# Fitting a minibinder to a Knr4/Smi1-like protein

How does a helical protein grip a surface that mixes acidic side chains, aromatic rings and a run of glycines? Carboxylates need water or polar partners, rings offer nonpolar surface, and glycines offer little but backbone. That is the problem posed by this site on a Knr4/Smi1-like domain-containing protein from Oceanospirillales, approached here with a 94-residue minibinder.

Target sequence: MGFDEGALKSIEVKLKIEIPPVYRRFLLDFPGSLVTGKETGVFYSVDQIVRSTEASRSYQEPDWPQPFPLNLLAVGWNGGGSIYCVREGEPGNMVYLFSHERGDVDPSETLTLETFIALWGSE

Starting binder: SLEMKKQIIKVLKRNVEDALKDLDKSKKKKDVEKFKKYIRGNKINLNKLIKVYKSIGRDPSNVLKKFLKNLSPDDPDYEEIKKEIEENLKKLEQ

Co-folded model of the target and the binder:
């Protein structure tokens, strides 16, 4: 069943964000192999995307250079303190890692969407 | 492809190292719920690492040993976590 247009609209309304178009198309044809039941990896539900993005926006450390940017949409979890994101205003074919250690995106950890999917979808 | 598998290994190793730092932070703050969450999250990274290493003929034991070295007896669920990692190491010897 995956994501339908209503699910994507719900994400955009709740988060006040526009889902980047390449990532949007991926969600509309979401692979069943990525519906894992696990917290780590690619998010496979509206609830995961919305709650993780909201949690990231509400979390703060005094030494962060800035709060979690409002133009980042959480798309996965690395299993530690970092969140994979796509950036509003971009195509959505690049996945960034927002590092809680840095309080910012870590440019050395950027993945293509294809590699991100392969990382979590391959057995 | 081999090149993609090598990239996946680099990412998973980074995820494991990131998680170890966050486990240490959770321990210092005595935040048991975050510690347990990071352990659950990192088990998935370790399991995928084991699979990808094996798929290219490489031994993942050193990664598991590094994770084990970063646990301490005072950590929440230490004995359970230690036992699970040791069971994985034992399987790799077979």
């Amino acid at each position: 069943m995956g994501f339908d247009e209503g699910a994507l609209k719900s994400i955009e309304v709740k988060l006040k964000i526009e889902i980047p178009p390449v990532y949007r198309r991926f969600l509309l044809d979401f692979p069943g192999s990525l519906v894992t039941g696990k917290e780590t990896g690619v998010f496979y539900s509206v609830d995961q995307i919305v709650r993780s993005t909201e949690a990231s926006r509400s979390y703060q450390e005094p030494d962060w250079p800035q709060p979690f940017p409002l133009n980042l949409l959480a798309v996965g979890w690395n299993g530690g303190g970092s969140i994979y994101c796509v950036r509003e205003g971009e195509p959505g074919n690049m996945v960034y890692l927002f590092s809680h250690e840095r309080g910012d995106v870590d440019p050395s950890e950027t993945l293509t969407l294809e590699t991100f999917i392969a990382l979590w979808g391959s057995e | 492809s081999l090149e993609m598998k090598k990239q996946i290994i680099k990412v998973l190793k980074r995820n494991v190292e990131d998680a170890l730092k966050d486990l240490d932070k959770s321990k210092k703050k005595k935040d048991v719920e975050k510690f347990k969450k990071y352990i659950r999250g990192n088990k998935i990274n370790l399991n995928k690492l084991i699979k990808v290493y094996k798929s290219i003929g490489r031994d993942p034991s050193n990664v598991l040993k590094k994770f084990l070295k970063n646990l301490s007896p005072d950590d929440p669920d230490y004995e359970e976590i230690k036992k699970e990692i040791e069971e994985n190491l034992k399987k790799l010897e077979q």

Every structure and every change in binding described here is computed, not measured. Each step makes substitutions in the template, meaning the best binder so far.

## The middle of helix 1 and the scaffold beyond

Step 1 makes Asn15His/Asp18Gln. The binder's Asn15 rests against target Asn78 and hydrogen-bonds to Tyr84, while its Asp18 lies near the like charge of target Glu101. Our calculations indicate that the pair strongly disfavors complex formation. No reliable binding pose emerges. Histidine may fit poorly in the amide's place, but either substitution could be responsible.

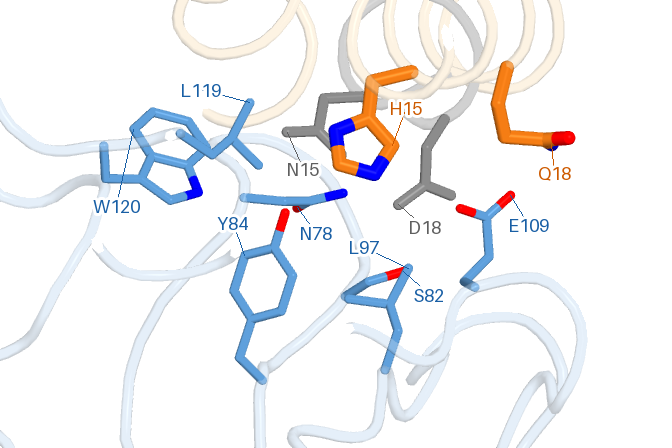
Asn15His/Asp18Gln near target Asn78, Tyr84 and Glu109, with old side chains gray, new ones orange and target residues blue. Only one of the repeated predictions is pictured each time, with dashes for its possible hydrogen bonds; the text counts only contacts that most of the models share.

Step 2, Glu87Asp, shortens a helix 4 side chain that has no lasting contact with the target. Predicted binding hardly moves. The aspartate keeps the charge and also stays off the interface, which probably explains the indifference.

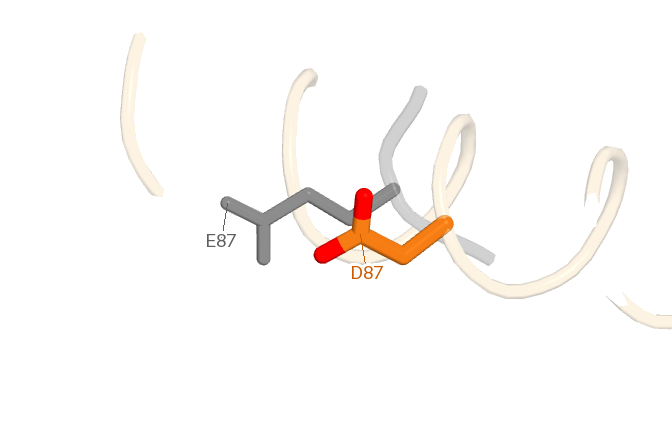
Glu87Asp, with no target residue near enough to draw.

Step 3 modifies the binder through Asn15Leu alone, replacing the amide that meets target Asn78 and Tyr84. Predicted affinity falls sharply, and the binder can no longer be placed with confidence. Leucine is similar in size but its side chain cannot hydrogen-bond, suggesting that polarity matters here.

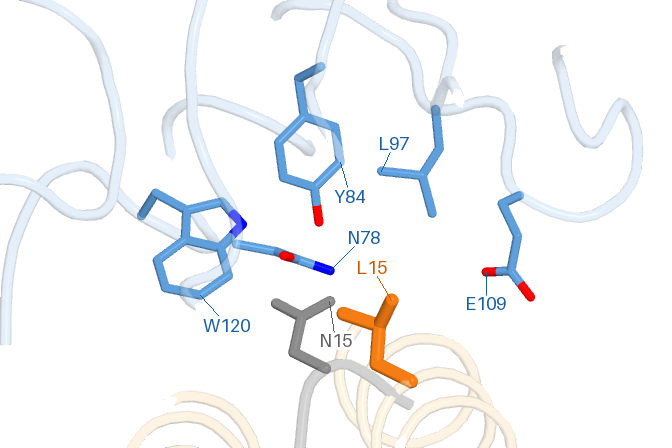
Asn15Leu beside target Asn78, Tyr84 and Trp120.

## The glycine loop and the charged rim

Step 4 is Ala19Arg/Lys34His. On helix 1, Ala19 grazes target Gly79 and Gly80; on helix 2, Lys34 just reaches target Tyr59. The computed effect is highly unfavorable for binding, leaving no trustworthy pose. Arginine may be too bulky beside the glycine loop, though the two substitutions are not separated.

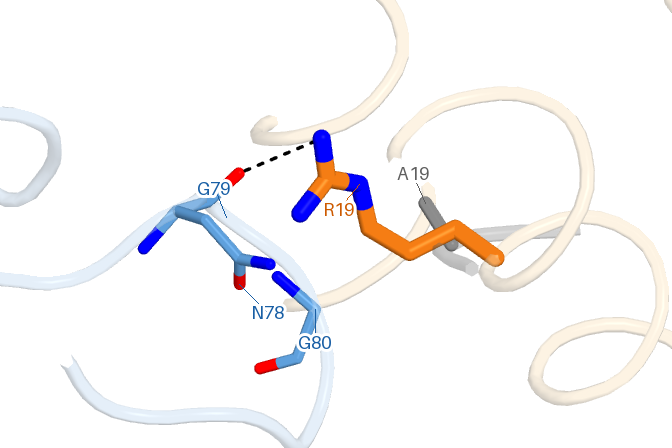
Ala19Arg beside target Asn78, Gly79 and Gly80.

Step 5, Gln7Lys, changes a helix 1 residue that brushes target Thr115. The calculations indicate that it is roughly neutral toward complex formation. Lysine lies more fully against Thr115, but that contact apparently adds little, and the template keeps Gln7.

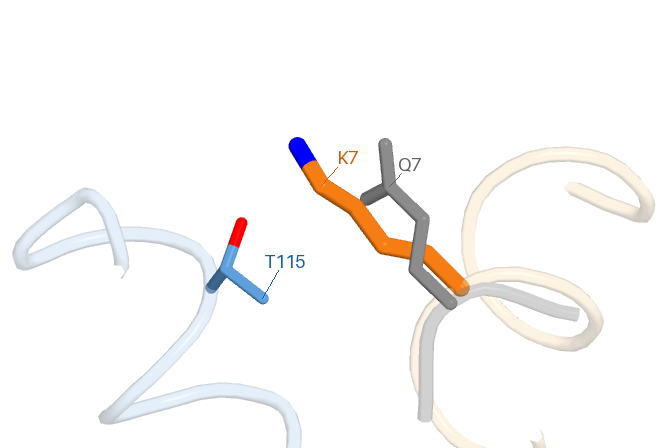
Gln7Lys next to target Thr115.

Step 6, Lys29Glu/Arg40Glu, is worth a look because it reverses the binder's charge in its salt bridges to target Glu61 and Glu39, respectively. Modelled binding stays about the same. Neither new glutamate holds a steady contact, so the original bridges seem dispensable, perhaps because water competes for these charges. The pair is not kept.

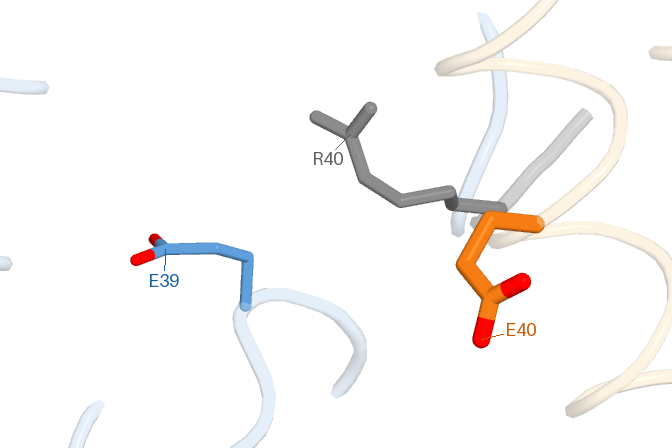
Arg40Glu next to target Glu39.

Step 7 alters helix 1 through Ala19Leu/Lys21Asp. Ala19 skims the target's glycine loop, and Lys21 lies along target Glu101, forming a salt bridge. Expected affinity drops steeply, with no dependable pose to inspect. Crowding at position 19 would fit both this result and step 4, but an acid facing Glu101 could also be at fault.

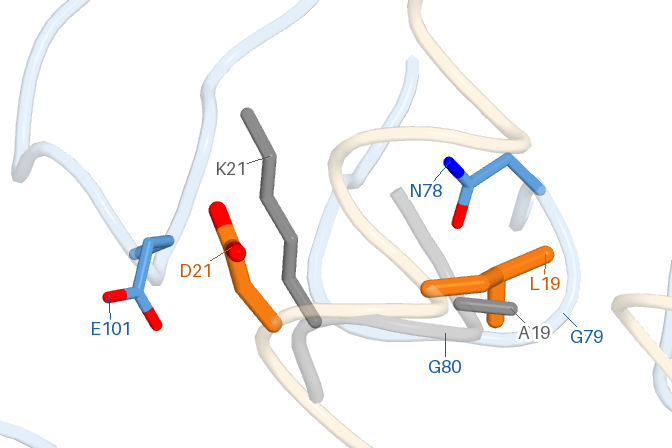
Ala19Leu/Lys21Asp with target Asn78, Gly79, Gly80 and Glu101.

## Polar contacts around target Asn78 and Glu109

Step 8 is Asn45Leu, at a helix 2 residue that hydrogen-bonds to the backbone of target Asn78. The predicted effect is severely unfavorable, and the arrangement of the complex becomes uncertain. Leucine probably leaves that backbone group without a polar partner.

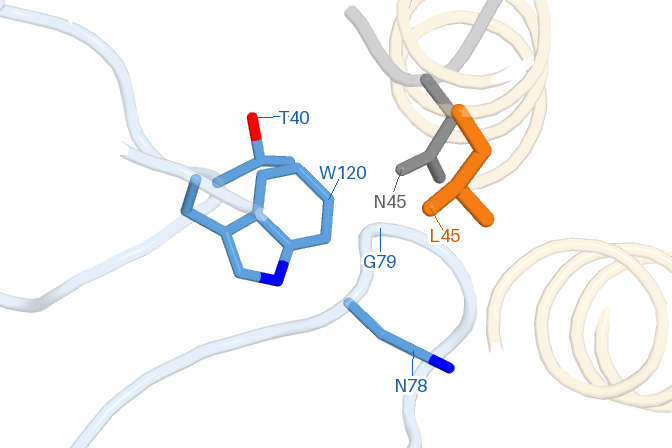
Asn45Leu among target Thr40, Asn78, Gly79 and Trp120.

Step 9, Arg14Glu/Asp18Lys, swaps the charges of two neighbors on helix 1. Arg14 forms salt bridges with target Asp106 and Glu109 and leans on the latter, while Asp18 sits near target Glu101. Our calculations indicate that the swap heavily disfavors the complex, and no pose is convincing. A glutamate facing this acidic patch plausibly costs more than the lysine could recover, although neither is tested alone.

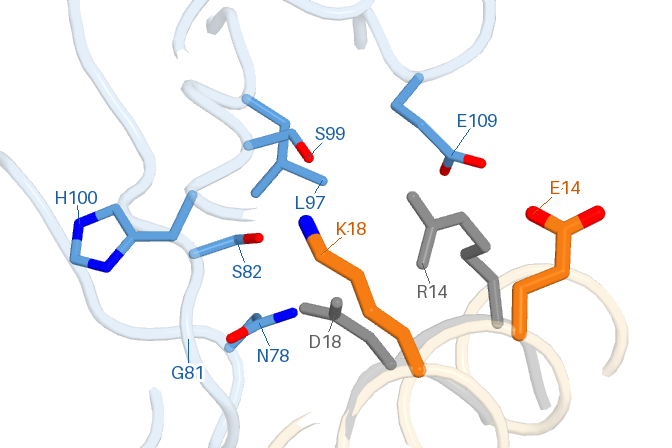
Arg14Glu/Asp18Lys laid onto the earlier design's pose, near target Asn78, Ser82, His100 and Glu109.

## The scaffold and the face toward the target's tryptophans

Step 10 makes Leu20Ile/Asn70Ala, in helices 1 and 3, where neither residue steadily touches the target. The pair improves predicted binding and becomes the new template. Both new side chains also stay off the target, so the contacts do not explain the gain. An effect on the binder's own helices is possible, but cannot be assigned to either substitution.

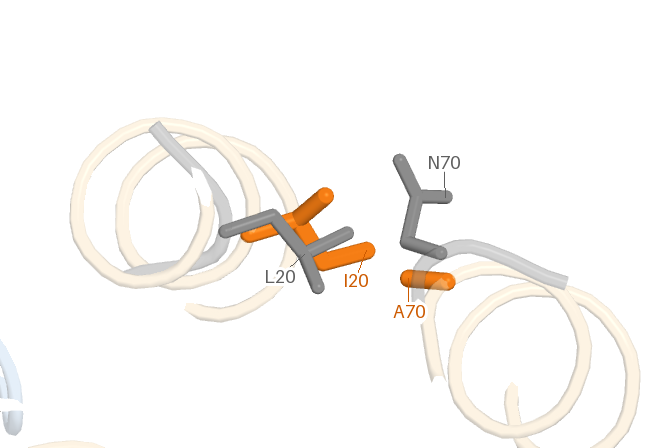
Leu20Ile/Asn70Ala, with no target residue close enough to show.

Step 11 modifies helix 2 through Lys34Trp/Lys37Val. Lys34 makes glancing contact with target Tyr59, and Lys37 lies against target Trp77. Computed affinity falls, so the template stands. Val37 still meets Trp77, whereas Trp34 finds no steady partner and may leave a large ring exposed for no return.

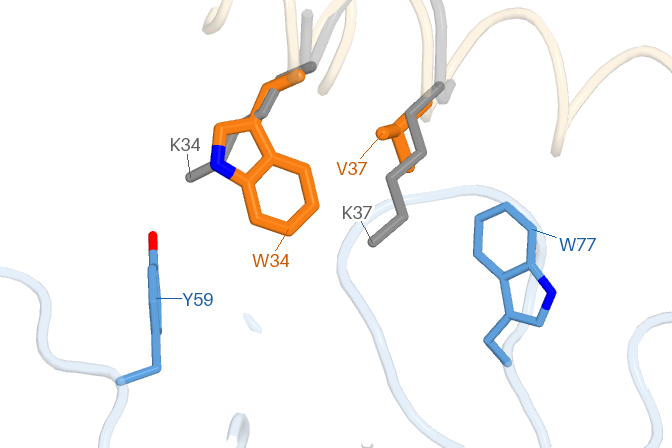
Lys34Trp/Lys37Val with target Tyr59 and Trp77.

Step 12 is Lys48Arg. In the template, this helix 2 lysine rests on target Leu119 and Trp120 and hydrogen-bonds to the backbone of Gly121. The modelled effect is favorable for binding, and Arg48 is carried forward. It keeps those contacts and adds hydrogen bonds to the backbone of target Ala118 and Leu119, although binder Leu12 loses its contact with Leu119. The end of a helix exposes carbonyl oxygens, and arginine's broad guanidinium group can likely engage more of them than lysine's amine.

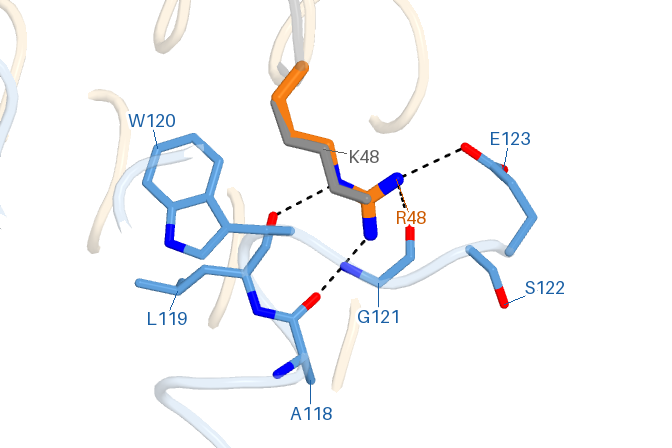
Lys48Arg beside target Ala118, Leu119, Trp120 and Gly121.

Step 13, Asn42Val, replaces a helix 2 residue that only grazes target Gly79. The calculations indicate that it favors complex formation, and it joins the template. Valine touches Gly79 just as lightly, but contacts change elsewhere. Binder Met4, Ile44 and Asn45 now meet target Glu114, Trp77 and Trp120, respectively, while binder Gln7 leaves Thr115 and Lys21 loses its bridge to Glu101. The benefit may therefore be indirect, through how the helices settle on the target.

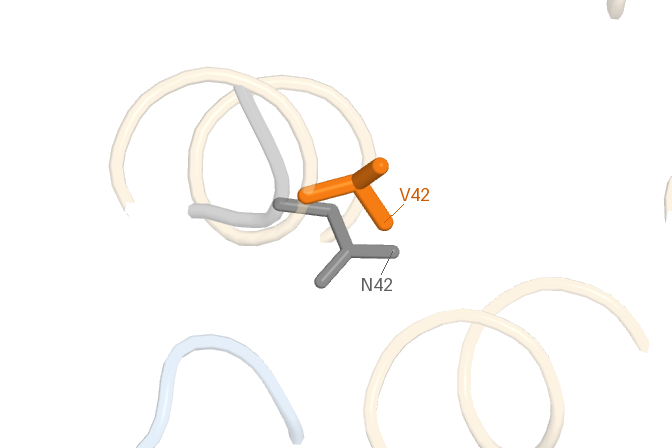
Asn42Val, with no target residue within drawing range.

Step 14, Gly41His/Ile44Asn, changes the middle of helix 2. Gly41 lightly touches target Trp77 and Gly79, and Ile44 nestles among target Glu39, Thr40, Trp77 and Trp120. The pair greatly impairs predicted binding. His41 contacts Glu39, Trp77 and Gly79, and both new residues hydrogen-bond to Glu39, Asn44 to its backbone. Yet the isoleucine's packing is gone, and among other rearrangements, binder Asn45 loses its bond to target Asn78 and binder Leu12 leaves Trp120. The new hydrogen bonds apparently cannot repay those losses.

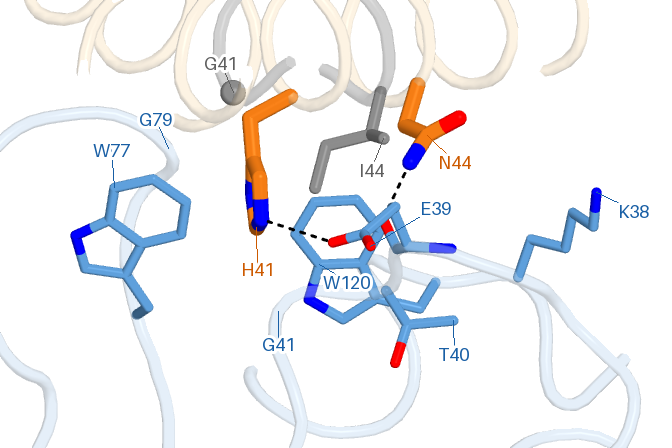
Gly41His/Ile44Asn among target Glu39, Thr40, Trp77, Gly79 and Trp120.

## Along the target from Trp77 to Tyr84

Step 15 modifies the binder through Tyr38Phe, removing the hydroxyl from a ring that lies on target Gly80 and Gly81. Predicted affinity holds steady, and Tyr38 stays. Phenylalanine covers the same glycines, and binder Arg14 gains a hydrogen bond to target Ser108. The ring seems sufficient for this flat stretch of backbone.

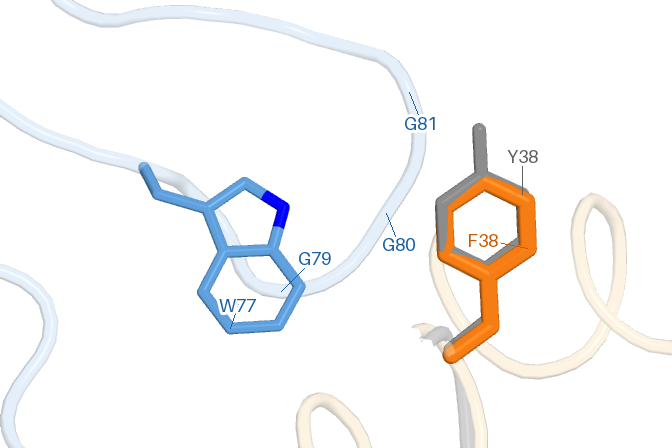
Tyr38Phe against target Trp77, Gly79, Gly80 and Gly81.

Step 16 is Lys37Val alone, at the binder's contact with target Trp77. The computed effect is about neutral, and it is not adopted. Valine maintains the contact, while binder Gln7 regains target Thr115. Lysine probably serves here through its hydrocarbon stem. This also points to Lys34Trp as the likelier liability in step 11, though the template has since changed.

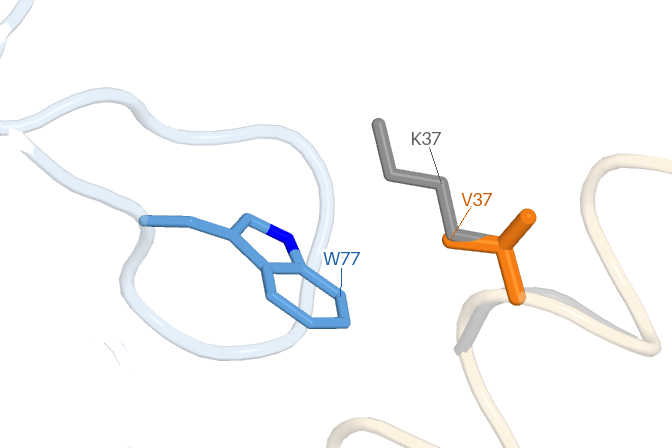
Lys37Val against target Trp77.

Step 17 makes Asn15Gln/Asn45Leu. Binder Asn15 touches target Asn78 and bonds to Tyr84; binder Asn45 bonds to the Asn78 backbone and touches Trp120. Our calculations indicate that the pair disfavors complex formation, and it is dropped. The pose shifts: Gln15 keeps the Tyr84 bond but lies against target Leu97 and Glu109, Leu45 only brushes Asn78 and Trp120, and binder Arg14 loses its bridge to Glu109. Losing the backbone bond is a plausible cause, as in step 8, though the longer glutamine may contribute.

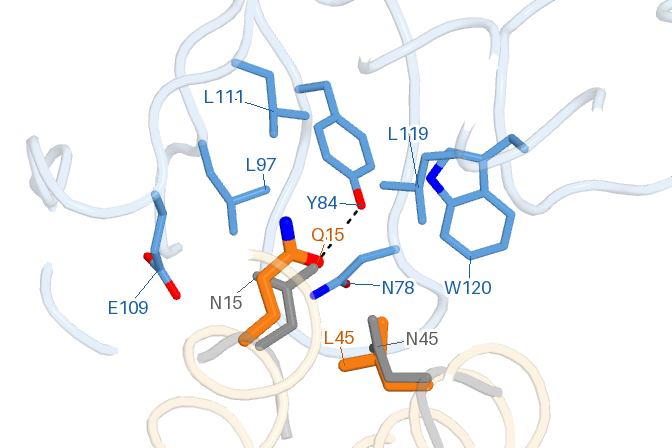
Asn15Gln/Asn45Leu, with the old binder laid onto the new pose, near target Asn78, Tyr84, Leu97, Glu109 and Trp120.

## What this surface asks of a binder

The best design carries Leu20Ile/Asn42Val/Lys48Arg/Asn70Ala. It is predicted to bind far better than the starting binder, with a confidently modelled interface.

Final binder: SLEMKKQIIKVLKRNVEDAIKDLDKSKKKKDVEKFKKYIRGVKINLNRLIKVYKSIGRDPSNVLKKFLKALSPDDPDYEEIKKEIEENLKKLEQ

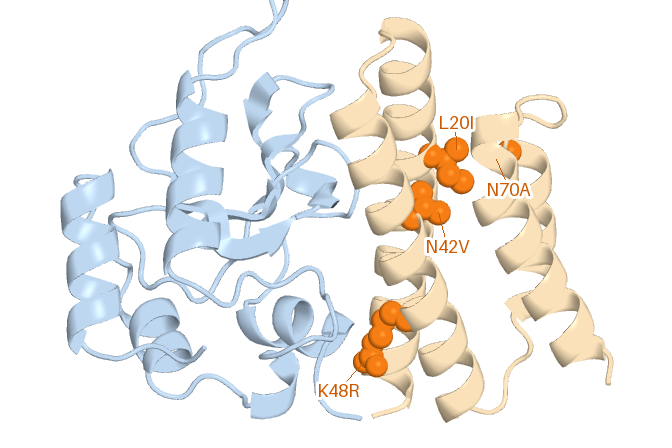
The whole final complex, with the target pale blue, the binder pale orange and side chains that differ from the start as orange spheres.

The predictions favor short amides at binder positions 15 and 45, which hydrogen-bond to target Tyr84 and the Asn78 backbone, and arginine at 48 for the backbone around target Leu119. Nonpolar contacts surround these: binder Ile8, Val11 and Leu12, none of them varied, cover the region of target Leu119 and Trp120, while Ile44 reaches both tryptophans. Either tyrosine or phenylalanine serves at 38, and either lysine or valine at 37. Val42 and the Ile20/Ala70 pair are favored despite little or no direct contact.

The clearest thing to avoid, by these predictions, is leucine in place of either asparagine at 15 or 45. Paired substitutions argue more tentatively for keeping positions 19 and 41 small, 44 hydrophobic and 14 positive toward target Glu109, and against tryptophan at 34. The salt bridges from binder positions 29 and 40 appear to matter much less than a close fit to the target's backbone and rings.